# Nanobody design review: signal recognition particle 19 kDa protein

The starting design was a 122-residue nanobody directed at the signal recognition particle 19 kDa protein from Euryarchaeota.

Target sequence: MKTIIWPVYIDSKKSRKEGRKIPKKEAVSSPSLSDISRAARKLNLSPKTENNKSFPGSWYDNSGRVIVERGEISKREILLKISNMIKGTRS

Starting nanobody: QVQLQESGGGLVQPGGSLRLSCSASGSTSSIYTMGWYRQALGKQRELVANINNNGNTNYIDSVKGRFTISRDNAKNMVYLQMNSLKPEDTAVYFCNAIDLGLRPGSPVKDYWGQGTQVTVSS

The predicted pose of the binder on its target:
């Protein structure tokens, strides 16, 4: 089961209106595609990066996205775990 | 609290084989992923292979077809069968376990073994 992860979903510098999907305190500042892909691979999610994609409503941003194979882990839990792992790496 | 113990490293000639083993002990009930990383001299530690509770595996491209990861969930053991070894496989191999915790919001915990040396030299 494939799931798209946009950096804005877990970016603490973005509002929920802008696309953030988890509480700000759970999010991480300016997550890169590399950060997300590394965390996803460690979770055995088979990530694939697409660099030339823009989040709807932010077409000029060209942030890219990571596609993961979610399996049994819920979409929300994946976002929380990836964000948590990126924070742990940056500490 | 999880403790990981690796074994099976050593010196082998190119084309040879080794089997690494890792046992996990302690509070292991929420371990989701176990795997192997390696670190060659002067390089960053890199993922080699991992396996989740459902038996799904992932490998880096350079080891596909040569390495096989397997898991015995009842014994909390993970194995790495390494065939057709090459000098570039020389590294310290570390066992890793990812603990997701018992609740959806729990922090991810990342456990490491002490490492076992694999040397492939003619």
């Amino acid at each position: 089961m494939k799931t798209i992860i946009w950096p804005v979903y877990i970016d603490s510098k973005k509002s929920r209106k802008e696309g953030r999907k988890i509480p700000k305190k759970e999010a991480v500042s300016s997550p890169s595609l590399s950060d997300i892909s590394r965390a996803a691979r460690k979770l055995n999610l088979s990530p694939k990066t697409e660099n030339n994609k823009s989040f709807p409503g932010s077409w000029y941003d060209n942030s890219g996205r990571v596609i993961v194979e979610r399996g049994e882990i819920s979409k929300r839990e994946i976002l929380l775990k990836i964000s948590n792992m990126i924070k742990g790496t940056r500490s | 609290q999880v403790q990981l113990q690796e074994s099976g490293g050593g010196l082998v000639q190119p084309g040879g084989s080794l089997r690494l083993s890792c046992s996990a002990s302690g509070s292991t009930s929420s371990i989701y992923t176990m795997g192997w990383y390696r670190q060659a001299l002067g390089k960053q530690r890199e993922l080699v292979a991992n396996i989740n509770n459902n038996g799904n595996t992932n490998y880096i491209d350079s080891v596909k077809g040569r390495f096989t990861i397997s898991r015995d969930n009842a014994k909390n053991m993970v194995y790495l069968q390494m065939n057709s070894l090459k000098p570039e496989d020389t590294a310290v191999y570390f066992c890793n376990a990812i603990d997701l915790g018992l609740r959806p919001g729990s922090p991810v915990k990342d456990y490491w073994g002490q490492g076992t040396q694999v040397t492939v030299s003619s």

Numbering runs sequentially along each chain, not by an antibody scheme. All structures and binding outcomes were computed, and none was measured in the lab.

The binder's CDR2 lay against a target loop, with N50, N52 and N56 gathered around the target's N44. Framework residues L47 and Y37 rested on the target's helical R41 and K42, respectively, and CDR1 residue Y32 on its I73. In CDR3, I98 packed against the target's K42 and D110 formed a salt bridge with it, while L100, P104, S106 and V108 ran along the target helix bearing K81, N84 and M85.

Each variant was built on and compared with the parent, the best design at that point. Replacements always refer to the binder.

## 1. I98->E/D110->G

With I98->E/D110->G, the binder was predicted to bind far less readily. Both CDR3 residues had engaged the target's K42, one by packing and one by a salt bridge, and the variant could not be placed reliably. Either loss could have been responsible.

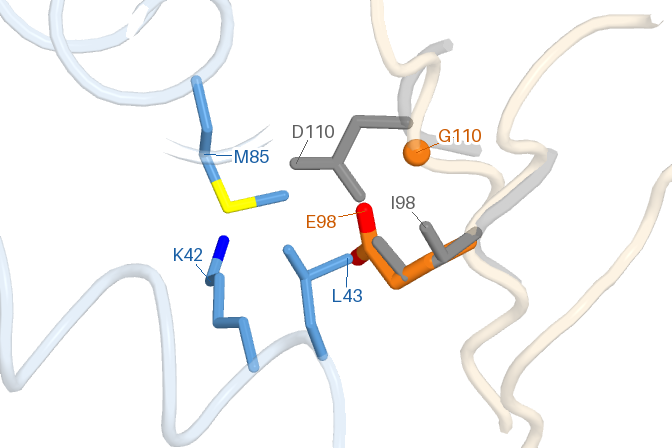
I98->E/D110->G near target K42, L43 and M85, with old side chains gray, new ones orange and target residues blue. The close-ups each come from a single predicted structure, whose polar contacts are dashed; the text counts only contacts that most of the models share.

## 2. L100->F

L100->F was neutral for predicted binding. This CDR3 position kept its packing and backbone hydrogen bond with the target's K81, and the ring also reached target L43 and I73. There seemed to be room for a larger hydrophobic group, but no reward for it.

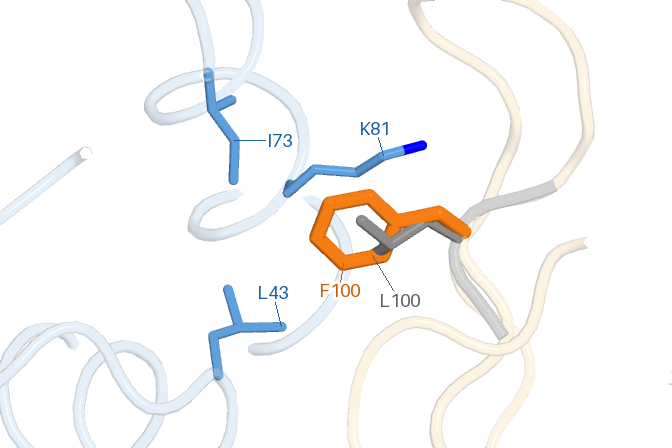
L100->F with target L43, I73 and K81.

## 3. P107->L

P107->L underperformed the parent in the prediction. Proline and leucine both only grazed the target's N84, so the contacts did not explain the loss at this CDR3 position.

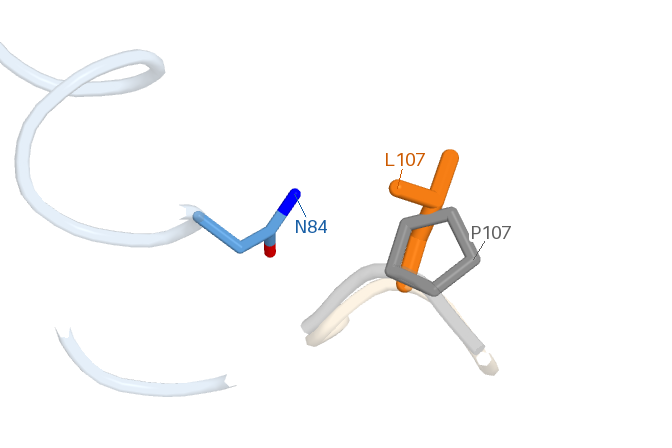
P107->L beside target N84.

## 4. R103->K

R103->K was computed to perform like the parent. Arginine had brushed the target's K81, and lysine brushed both K81 and E77. Neighboring CDR3 residue P104 lost its backbone hydrogen bond to target K81, at no apparent cost.

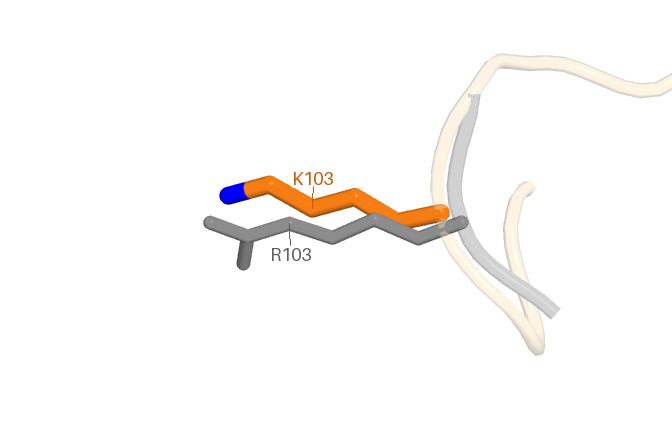
R103->K, with no target residue close enough to be drawn.

## 5. N50->I

The N50->I form was predicted to grip the target less tightly. This CDR2 asparagine had hydrogen-bonded to the target's N44 and to the backbone of R41 and K42, whereas isoleucine only packed against K42 and N44. The binder's N52 also lost its packing on target N44. New hydrogen bonds from the binder's T33 and N58 apparently could not make up for the lost polar network.

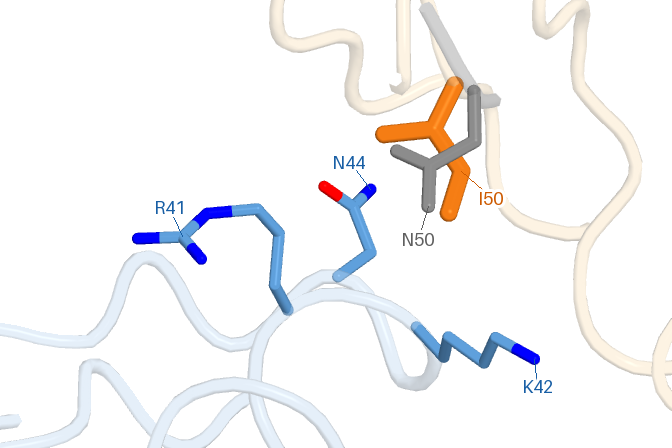
N50->I with target R41, K42 and N44.

## 6. I98->D

With I98->D in place, predicted binding fell far below the parent's. Isoleucine had packed on the target's K42, and the aspartate variant had no dependable pose. Together with variant 1, this suggested that CDR3 position 98 tolerated an acid poorly despite the nearby lysine, perhaps because it lay against the nonpolar stem of that side chain.

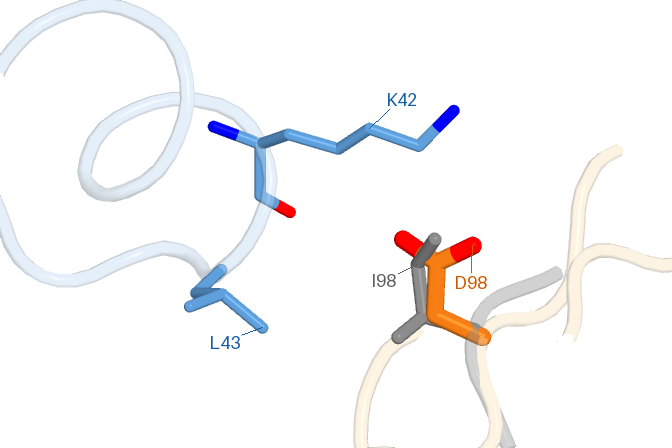
I98->D near target K42 and L43.

## 7. N52->Y

After N52->Y, the binder was expected to bind much less readily. The asparagine in CDR2 had packed against the target's N44, and no trustworthy complex emerged with tyrosine. The ring was probably too large to fit against this loop.

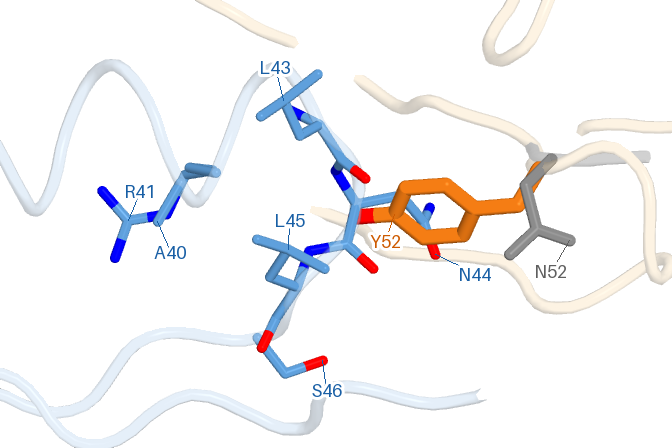
N52->Y laid onto the parent's pose, with target A40, R41 and L43 through S46.

## 8. N52->T/P107->S

The computed verdict on N52->T/P107->S was neutral. Threonine kept the packing on target N44 and added a hydrogen bond to E72, consistent with a small residue fitting at position 52. The binder's T33 gained a hydrogen bond to the target's K42 backbone. Serine, like proline, hardly met target N84, so proline did not appear indispensable at 107.

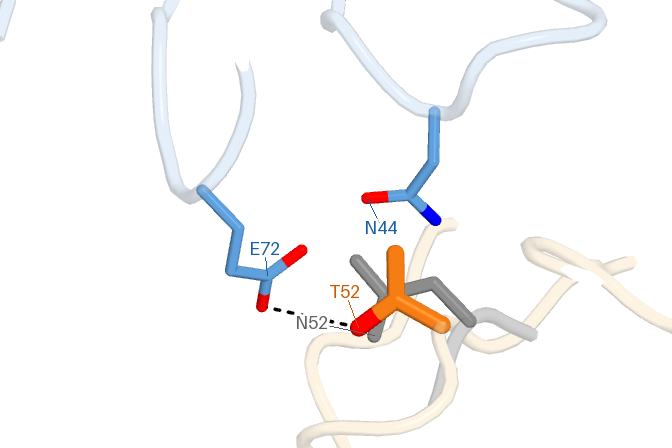
N52->T with target N44 and E72.

## 9. N56->K

N56->K outperformed the parent in the prediction and was carried forward. Asparagine had offered only a backbone hydrogen bond to the target's N44. Lysine kept it, and added hydrogen bonds to the N44 backbone and to S46, plus a salt bridge with the target's E69. Its length and charged tip probably let CDR2 engage more of this polar surface.

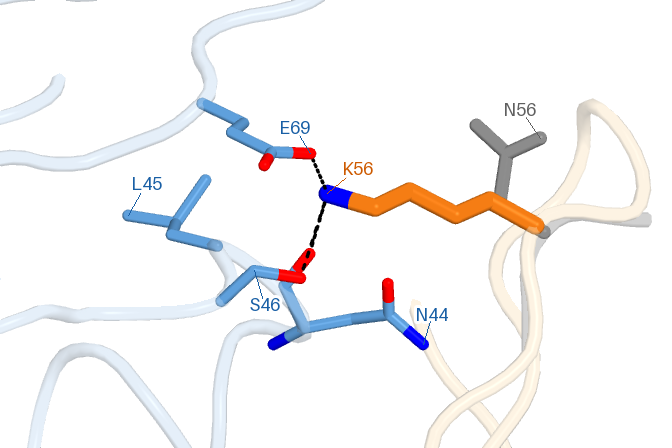
N56->K with target N44, L45, S46 and E69.

## 10. N96->V

N96->V was modelled as performing like the new parent. Either residue at the base of CDR3 made only glancing contact with the target's K42. The binder's D110 gained packing on that lysine, while two other binder residues gave up contacts held in this parent: R103 its backbone hydrogen bond to target K81, and P104 its packing on target E77.

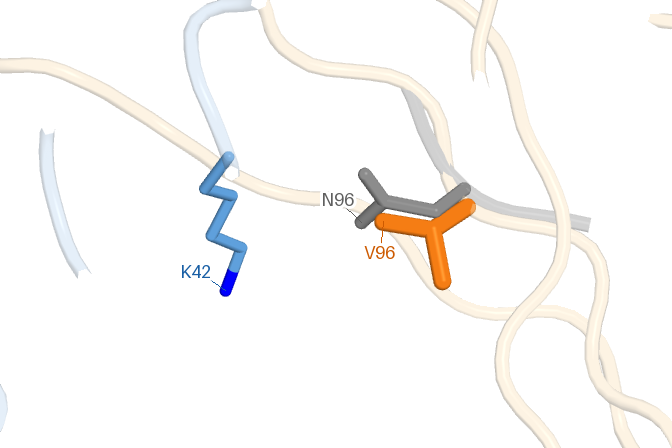
N96->V beside target K42.

## 11. N58->E

The N58->E form was predicted to grip more tightly and became the parent. Asparagine had only skimmed the target's R41 and N44. Glutamate packed on N44 and S46 and hydrogen-bonded to both the side chain and backbone of S46, suggesting that a longer acceptor suited this part of CDR2.

The binder's N52 and K56 also gained hydrogen bonds to target N44, while N50 lost its backbone bond to it. K56 lost its salt bridge to target E69, which therefore seemed dispensable.

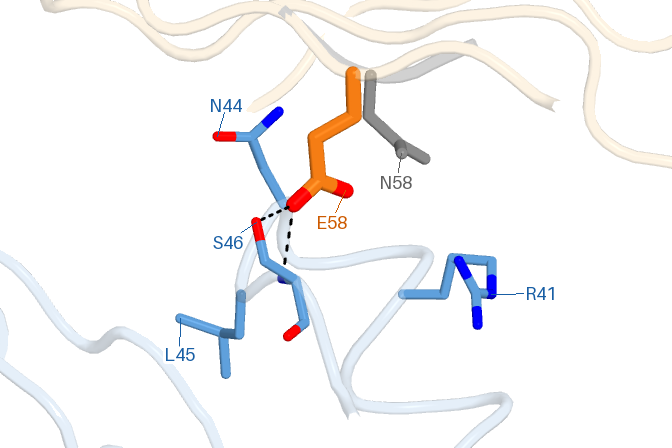
N58->E with target R41, N44, L45 and S46.

## 12. T33->V

With T33->V in place, the binder matched the parent in predicted binding. Threonine in CDR1 had lightly touched target K42, L43 and N44, and valine packed against the latter two. The binder's I98 regained packing on target K42, but K56 lost a hydrogen bond to target N44, so the changes may have offset each other.

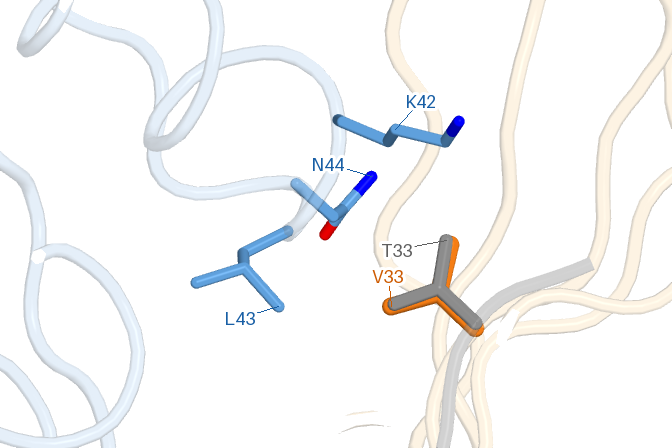
T33->V with target K42, L43 and N44.

## 13. N54->K/G105->T

With N54->K/G105->T, the binder was predicted to bind more readily, and both replacements were kept. In CDR2, lysine turned a marginal contact with the target's E72 into a salt bridge. In CDR3, threonine stayed at the edge of target L80 and K81, as glycine had, and also grazed E26. The salt bridge was the more obvious explanation, but neither replacement was tested alone.

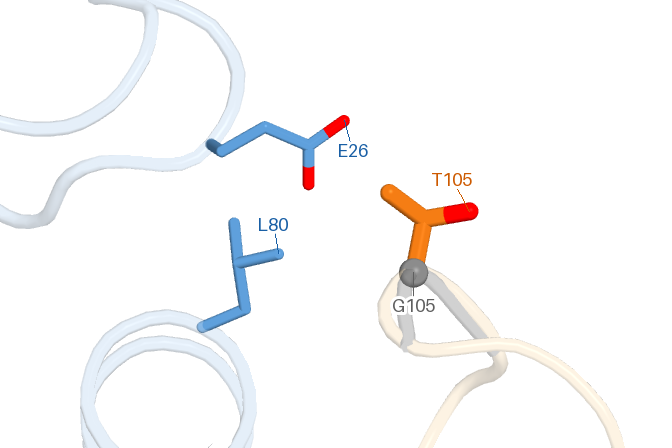
G105->T near target E26 and L80.

## 14. N53->I

N53->I came out neutral for predicted binding. Neither side chain held a lasting contact with the target, which probably explained why this CDR2 position accepted a switch from polar to hydrophobic.

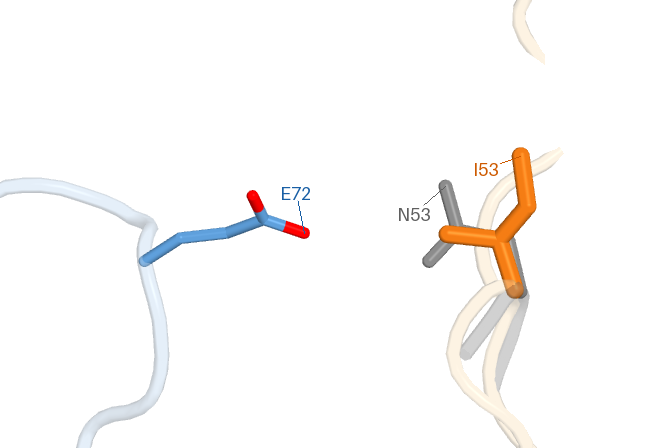
N53->I near target E72.

## 15. T57->R/P107->K

T57->R/P107->K stood level with the parent in the prediction. Before and after, CDR2 position 57 only brushed the target's N44, and CDR3 position 107 its N84. The binder's K56 gained packing on target N44, but neither added positive charge found a salt-bridge partner.

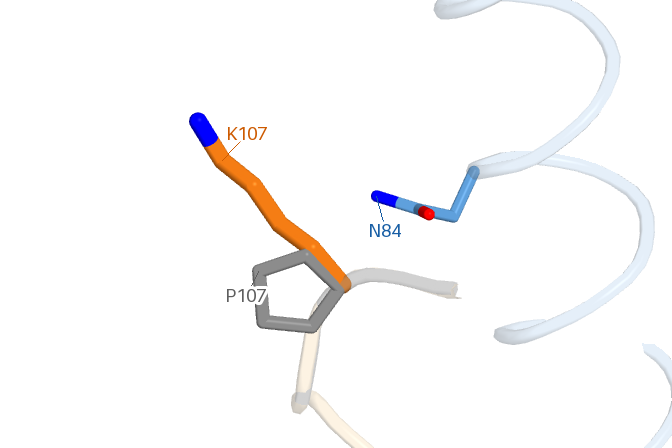
P107->K beside target N84.

## 16. R103->P

R103->P was computed to underperform the parent. Its backbone hydrogen bond to the target's K81 survived, the binder's G101 added another, and T105 packed on target E26 and L80. These contacts did not account for the loss. Since lysine had been tolerated, CDR3 may have needed the positive charge or the backbone freedom that proline removed.

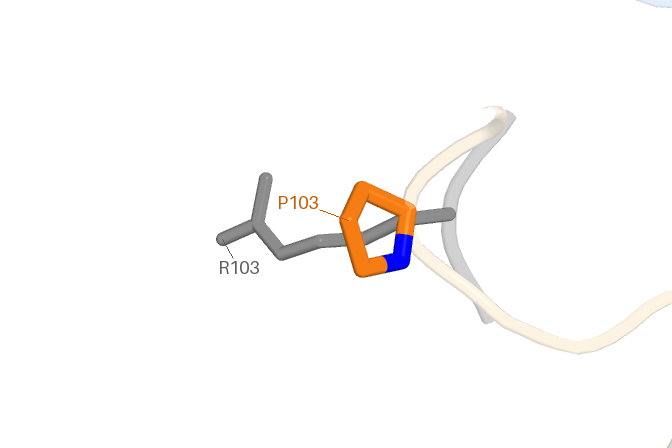
R103->P, with no target residue near enough to be drawn.

## 17. Y32->T/T33->S

The Y32->T/T33->S form was predicted to grip far less tightly. Tyrosine had packed on the target's I73, whereas threonine made no stable contact. Serine at 33 still skimmed target K42 and N44 but no longer L43. Losing the aromatic ring was a plausible cause, although the two CDR1 replacements were not separated.

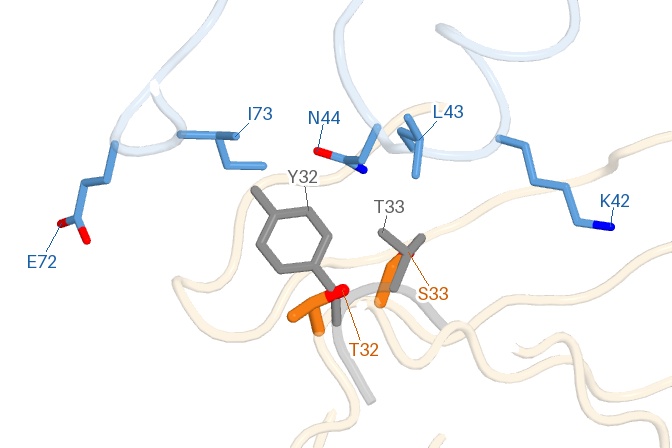
Y32->T/T33->S with target K42, L43, N44, E72 and I73.

## 18. K54->R

With K54->R in place, predicted binding matched the parent's. Arginine preserved the salt bridge from CDR2 to the target's E72, suggesting that either long, basic side chain could serve. The parent kept its lysine.

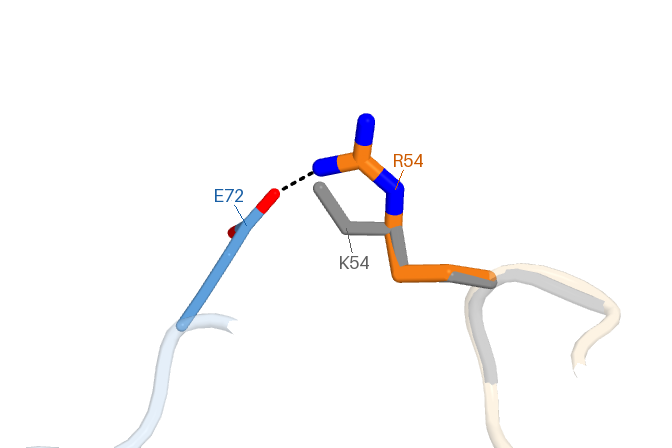
K54->R with target E72.

## The final design

The best design was variant 13, carrying N54->K/N56->K/N58->E/G105->T relative to the start. Its predicted binding was far better than the starting design's, and its interface was modelled with confidence.

Final sequence: QVQLQESGGGLVQPGGSLRLSCSASGSTSSIYTMGWYRQALGKQRELVANINNKGKTEYIDSVKGRFTISRDNAKNMVYLQMNSLKPEDTAVYFCNAIDLGLRPTSPVKDYWGQGTQVTVSS

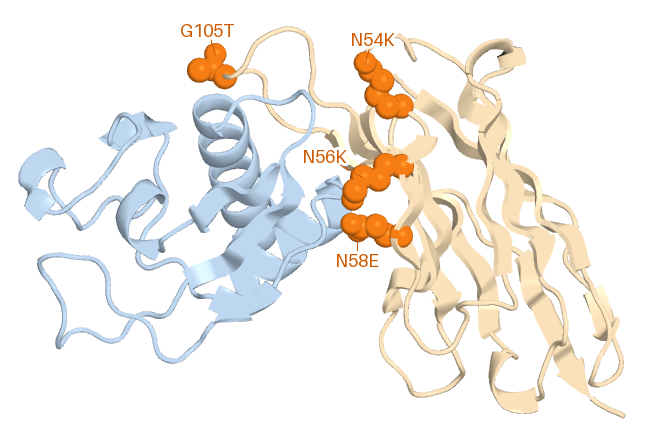
The whole final complex, with the target pale blue, the binder pale orange and side chains that differ from the start as orange spheres.

## What this target wants from a binder

The predictions favored a polar CDR2 fitted around the target's N44 and S46: a hydrogen-bonding asparagine at binder position 50, a small residue at 52, lysine at 56 and glutamate at 58. Lysine or arginine at 54 paired with the target's E72, though its benefit was never separated from that of threonine at 105.

The rest of the modelled interface relied on binder Y32 against target I73, Y37 and D110 against K42, and L47 against R41. CDR3 held the target's K81 helix through backbone hydrogen bonds and nonpolar packing from P104, V108 and leucine at 100, where phenylalanine also served.

The predictions argued against an acid at binder position 98, isoleucine at 50, tyrosine at 52, proline at 103, leucine at 107, and shrinking 32 and 33 together. Extra contacts alone did not ensure a gain. The clearest predicted improvements came from longer, charged CDR2 side chains that reached polar partners on the target.